Antibody Fv substitutions against a bacterial PqqD family protein

The target, a bacterial PqqD family protein: MTPQAIPKLNHLPSALAREGAVCLELEDGVAIFRASTAVQTRIEELLQLEKGSAITPAQKQELDAYEEIDDYLSFVNRTLRNLSQNPS

The starting Fv: VH: QVQLVQSGAEVKKPGASVKVSCKASGYTFTSNWIHWVRQAPGQGLEWVGWIDPSSGDTFYAQKFRGRVTMTRDTSISTAYMELSRLRSDDTAVYYCARLRYLLVEYYYGYWGRGTLVTVSS VL: QAVLTQPPSVSGAPGQRVTISCTGSSSISRSGDAIHWYQQLPGTAPKLLIYGNDRRASGVPDRFSGSKSGTSASLAITGLQAEDEADYYCQSYDRYILKSVFGGGTQLTVL

Predicted starting complex, target first:
């Protein structure tokens, strides 16, 4: 079986705030990295535009970049949770 | 066409273990997580946990940690859930469901028909 | 942790409109988490009705609709029919803590 691949994070959106874009939380004593409320609100806005067929190509690129960020954060959180749940 | 075919009903005594299977077809088995959800008679849906078939990684709801083990066999596109030290309140229908994620939306588009596990003396 | 609260039951006569609420106990409106709805007919597995707050699954009649406003989500059924008598569940998944949560379910009775 191959090792678990690290998700791609090729580009950051130009609109991404460099400070405060990611929040740290504790869940059952394990660190959780969550996109900030501002980032999540922006993702919801872009998703609404896509659902209404009003999204521009630039906005679609932005949405795709946020999806990469979410996938990356999910991978980190999953890895930390798995190590905590199944200590060697 | 996506299908999740589960193993047949089981009757167990308290203290025993049960292993339920979920065979996937109609899609690439390793492309989606499999979640397990149970429903006691007359009760609501209760999330048990998930397995990523590609890596074998798992995550269990706190209530089930120490008693549940989720595995898979990618050669036969089958996920498994084993619950040990059974109690009468583990009597439930156990469903497998495929987690679909599109544009960061995460929902269960396809469900198995369920496996009734009855725990009685 | 997130808790999704639904009324235990609702009822309506054929042809009427009914709504089923789903209210989160935490940052449901802040997290960007979508609410999904499932129908469970007696003796059957749940079936996806609505995903992403307001999108109908394939084959679901347009008399089923979903919405989310602030901290609440709602499933609406118009032109109520006897075949709609079922249990209805809302669900969300927190993609950061990797946990799924279901509402307690709502039993719809068609009078």

The site was mostly helical, running from target Thr37 to Gln85, with a strand patch between Glu25 and Ala35. It mixed acidic and basic side chains with a few hydrophobic ones. Numbering here is sequential along each chain and follows no antibody scheme. Nothing was tested at the bench, so all structures and binding effects are a model's predictions.

The first candidate was light p.Arg95Ile, at a CDR-L3 arginine that lay against target Asp70 and formed a salt bridge with it. Its predicted affinity trailed far behind that of the starting design. No reliable pose emerged, but isoleucine cannot pair with a carboxylate, so loss of the salt bridge was a plausible cause.

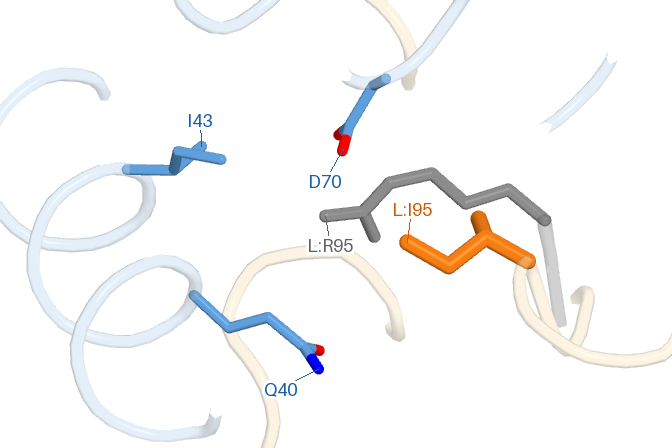
Light p.Arg95Ile overlaid on the earlier pose, with the old side chain gray, the new one orange, and target Gln40, Ile43 and Asp70 blue. Dashes in these pictures mark polar contacts in a single prediction; the discussion ignores those that don't recur across predictions.

Light p.Arg95Thr replaced the same partner of target Asp70 with a small polar residue. For this variant, the interface was predicted to bind far worse, and the pose was again uncertain. Polarity alone apparently could not stand in for arginine's reach and charge.

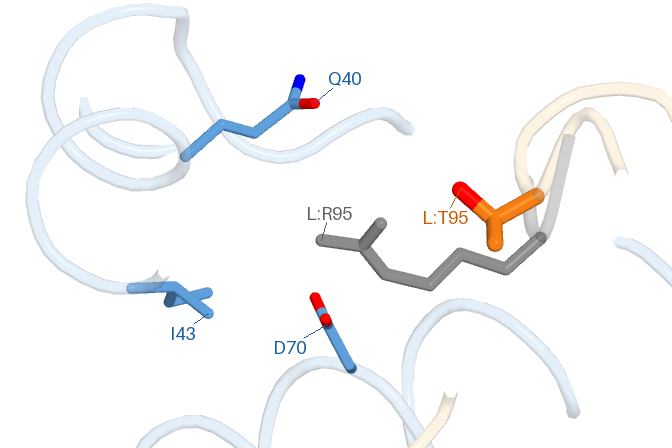
Light p.Arg95Thr overlaid on the earlier pose beside target Gln40, Ile43 and Asp70.

Light p.Gly52Glu changed a CDR-L2 glycine that made a backbone hydrogen bond to target Lys51. Modelled binding probably suffered. The glutamate found no lasting partner, although light Arg55 gained a hydrogen bond to target Gln48. A side chain here may have disturbed the close backbone approach that glycine allowed.

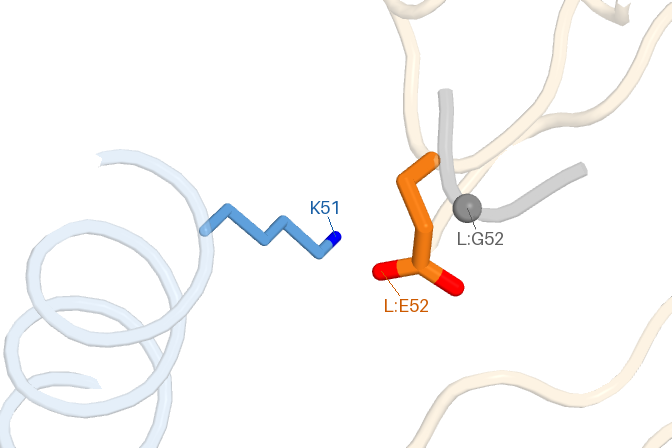
Light p.Gly52Glu with target Lys51.

Light p.Tyr96Lys replaced a CDR-L3 tyrosine that rested against target Arg34, Ala35, Asp70 and Leu73, hydrogen-bonded to Asp70 and made a backbone hydrogen bond to Asn77. The prediction was a large impairment, with no trustworthy pose. A flexible cation presumably could not fill the space of a broad ring, especially beside target Arg34.

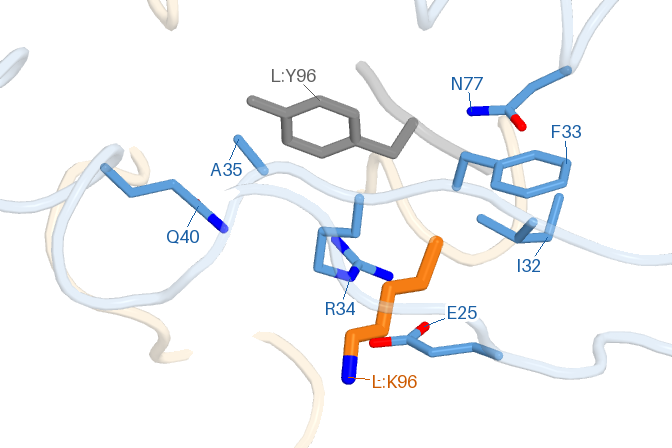
Light p.Tyr96Lys overlaid on the earlier pose near target Arg34, Ala35 and Asn77.

Heavy p.Tyr106Phe removed the hydroxyl from a CDR-H3 residue that only grazed target Asp71. Its computed affinity roughly equalled that of the starting design, which remained the current lead. The phenylalanine made no persistent contact, suggesting that the hydroxyl had contributed little.

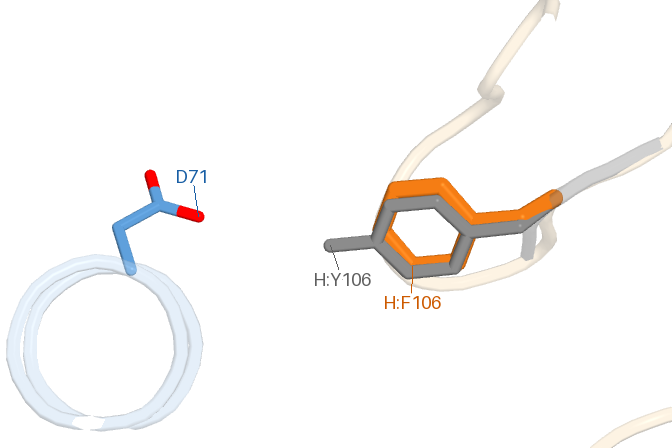
Heavy p.Tyr106Phe with target Asp71.

Light p.Tyr96His put a smaller ring in place of the tyrosine lying among target Arg34, Ala35, Asp70 and Leu73. This variant was predicted to bind far worse, and its contacts could not be assigned reliably. Together with the lysine result, this suggested that the position needed tyrosine's large ring, its hydrogen bond to target Asp70, or both.

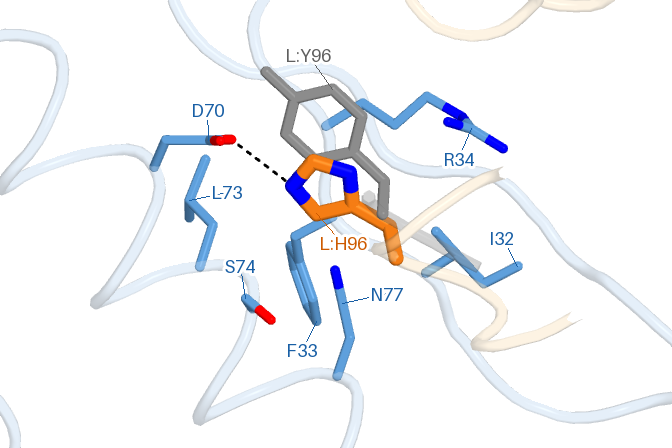
Light p.Tyr96His with target Arg34, Asp70, Leu73 and Asn77.

Light p.Leu98Glu altered a CDR-L3 leucine that leaned on target Arg78. Predicted binding improved, and this candidate became the current lead. The glutamate kept that packing and formed salt bridges with target Arg78 and Arg81, while heavy Trp50 lost its contact with target Arg78. Pairing one carboxylate with two arginines a helical turn apart likely outweighed the loss.

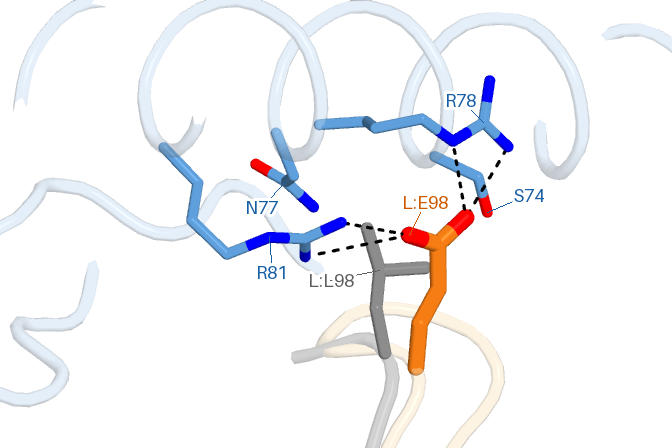
Light p.Leu98Glu with target Ser74, Asn77, Arg78 and Arg81.

On that background, heavy p.Leu103Tyr changed a CDR-H3 leucine that touched target Leu47. The model's verdict was an improvement, and the substitution was carried forward. The tyrosine contacted target Leu47, Glu50, Leu63 and Glu67 and hydrogen-bonded to Glu50 and Lys60. Light Arg55 also no longer held its charge close to target Lys51. A large ring with a polar tip seemed to suit this patch of leucines bordered by charges.

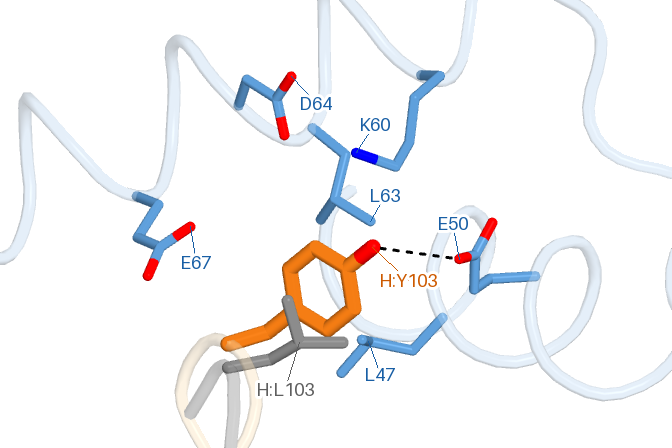
Heavy p.Leu103Tyr with target Leu47, Glu50, Lys60, Leu63 and Glu67.

Heavy p.Leu102His changed the neighbouring leucine, which had no consistent contact with the target. Its predicted affinity exceeded that of the current lead, which it replaced. The histidine hydrogen-bonded to target Glu50, heavy Val104 settled against target Glu67 and Asp70, and light Arg55 gained a hydrogen bond to the backbone of target Leu47. Giving an idle position a polar partner may have steadied the whole loop.

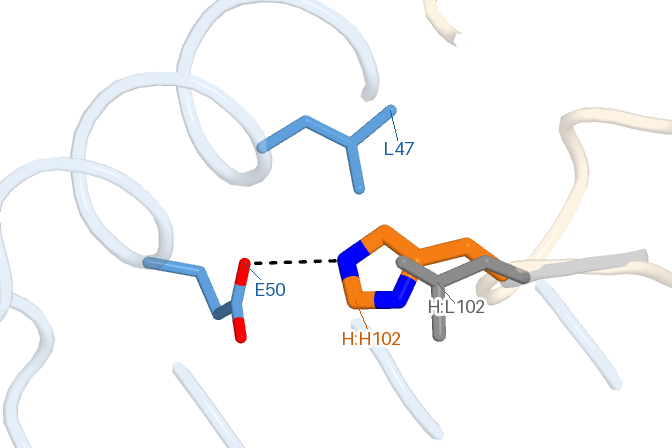
Heavy p.Leu102His with target Leu47 and Glu50.

Heavy p.Asp57Glu lengthened a CDR-H2 side chain that brushed target Gln4, Arg78 and Asn82. The modelled interface bound about as well as before, and the substitution was not kept. Glutamate hydrogen-bonded to target Gln4 and Asn82 and lay against Arg78, so the contacts alone did not explain the lack of gain.

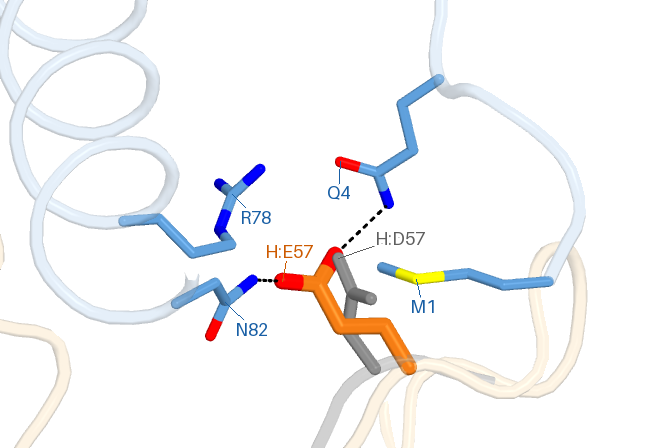
Heavy p.Asp57Glu with target Gln4, Arg78 and Asn82.

Heavy p.Tyr103Phe took the hydroxyl off a tyrosine that, in the current lead, touched target Leu47, Glu50, Lys60 and Leu63 and hydrogen-bonded to Lys60. Predicted binding suffered, so tyrosine stayed. The phenylalanine kept target Leu63 but shifted toward Ile43, Tyr66, Glu67 and Asp70. Among other rearrangements, heavy His102 lost its bond to target Glu50, and heavy Val104 traded target Glu67 and Asp70 for Leu47. The hydroxyl had probably held both ring and loop in register.

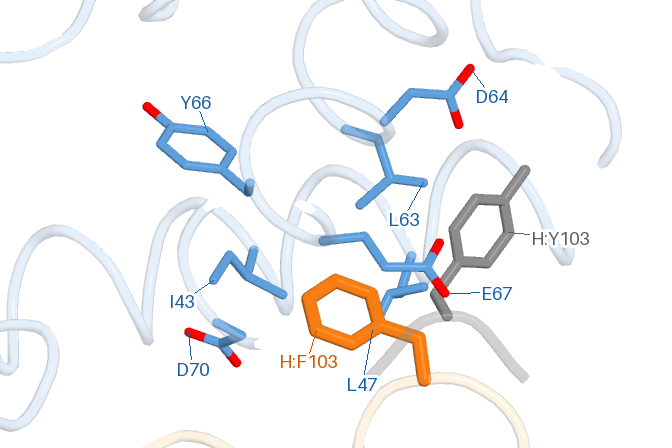
Heavy p.Tyr103Phe with target Ile43, Leu63, Tyr66, Glu67 and Asp70.

Light p.Ile97Gln replaced a CDR-L3 residue that sat against target Ile32 and made a backbone hydrogen bond to Arg81. The computed result was essentially a wash, and isoleucine stayed. Glutamine preserved both contacts and added a hydrogen bond to target Arg34, but light Lys99 lost its salt bridge to target Glu27. The two effects may have cancelled.

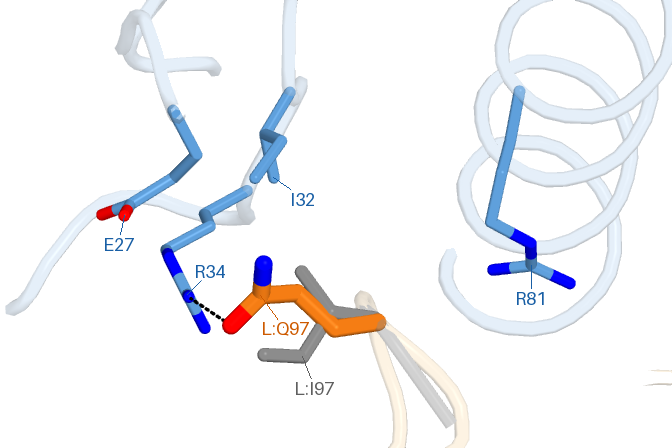
Light p.Ile97Gln with target Glu27, Ile32, Arg34 and Arg81.

Heavy p.Ser55Glu changed a CDR-H2 serine in marginal contact with target Gln4. Its expected affinity was close to that of the current lead, which stood. The glutamate rested against target Gln4 but formed no salt bridge, so its charge probably added little.

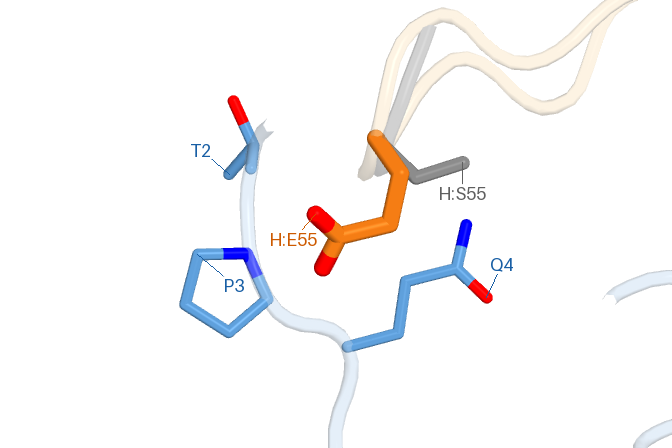
Heavy p.Ser55Glu with target Thr2, Pro3 and Gln4.

Light p.Arg30Asn removed a CDR-L1 charge that paired with target Glu25 but also sat near target Arg34. The variant was predicted to bind much the same and was not retained. Asparagine made no lasting contact, so an attraction and a repulsion disappeared together, perhaps offsetting each other.

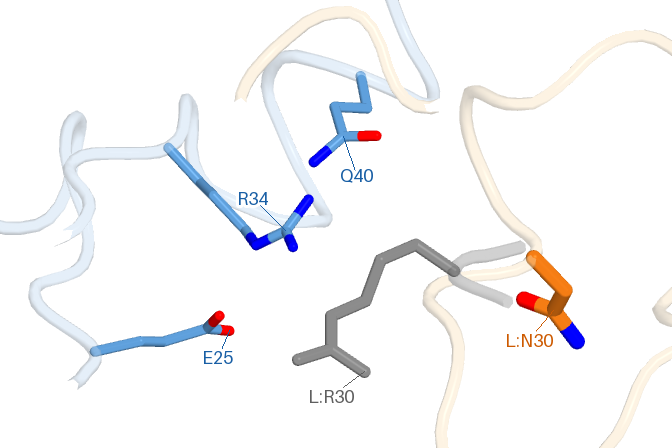
Light p.Arg30Asn with target Glu25, Arg34 and Gln40.

Heavy p.Ser54Gln enlarged a CDR-H2 residue with no regular partner on the target. Computed binding was essentially unaffected, and serine stayed. Glutamine found no partner either, presumably because the position lay too far from the target's surface.

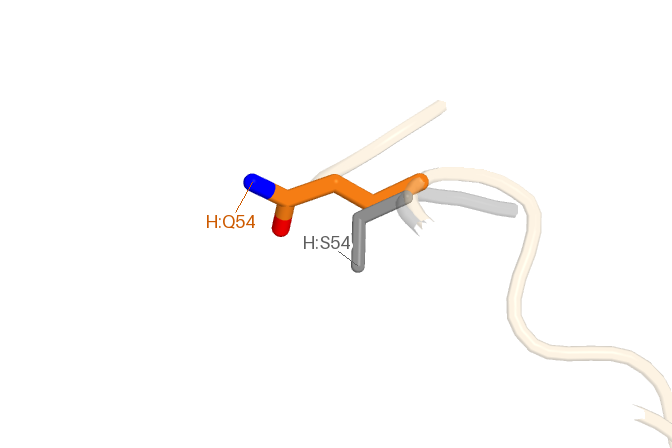
Heavy p.Ser54Gln, with no target residue near enough to draw.

Heavy p.Asp57Ser removed the carboxylate from the residue skimming target Gln4, Arg78 and Asn82. The prediction was roughly a tie, leaving the current lead in place. Serine made the same faint contacts. With aspartate, glutamate and serine all comparable, neither charge nor length seemed to matter much here.

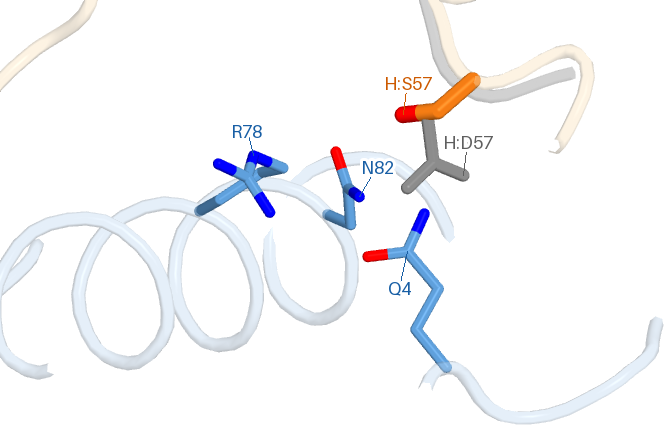
Heavy p.Asp57Ser with target Gln4, Arg78 and Asn82.

Light p.Lys99Arg exchanged the CDR-L3 cation that paired with target Glu27. Its predicted affinity about matched that of the current lead, and it was not adopted. Arginine kept the salt bridge, which likely explained the tie. Elsewhere, heavy Glu105 and light Gly52 gained bonds to target Lys51, while light Asp54 lost its packing there and light Arg55 lost its bond to target Leu47.

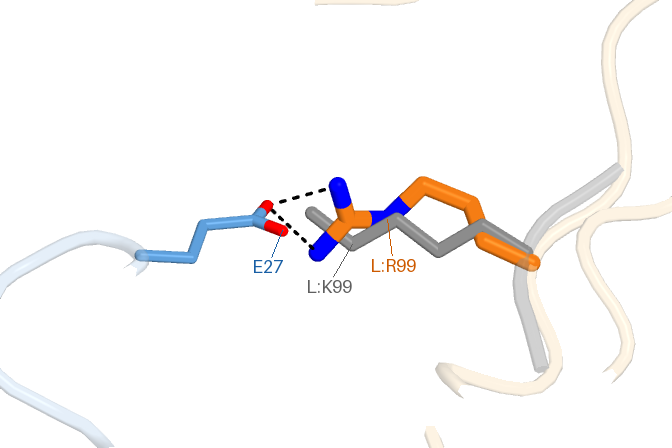
Light p.Lys99Arg with target Glu27.

The best design overall combined light p.Leu98Glu, heavy p.Leu103Tyr and heavy p.Leu102His. It was predicted to bind far better than the start, with a confidently modelled interface.

Its sequence: VH: QVQLVQSGAEVKKPGASVKVSCKASGYTFTSNWIHWVRQAPGQGLEWVGWIDPSSGDTFYAQKFRGRVTMTRDTSISTAYMELSRLRSDDTAVYYCARLRYHYVEYYYGYWGRGTLVTVSS VL: QAVLTQPPSVSGAPGQRVTISCTGSSSISRSGDAIHWYQQLPGTAPKLLIYGNDRRASGVPDRFSGSKSGTSASLAITGLQAEDEADYYCQSYDRYIEKSVFGGGTQLTVL

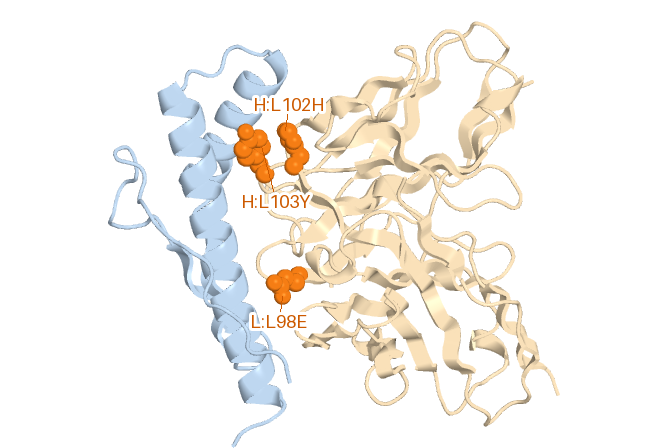
The final complex, with the target pale blue, the binder pale orange and the side chains that differ from the start as orange spheres.

The predictions favored an interface carried by CDR-L3 and CDR-H3. On the light chain, that meant a long cation, Arg95, facing target Asp70, a large hydrogen-bonding ring, Tyr96, among target Arg34, Ala35, Asp70 and Leu73, and an acid, Glu98, reaching target Arg78 and Arg81. On the heavy chain, they favored His102 as a polar partner for target Glu50, and Tyr103 covering target Leu47 and Leu63 while hydrogen-bonding to Lys60.

They argued against short neutral residues at light 95, lysine or histidine at light 96, loss of the hydroxyl at heavy 103, and probably glutamate in place of light Gly52. The substitutions tried at heavy 54, 55, 57 and 106 and at light 30, 97 and 99 made little predicted difference, even when they added contacts.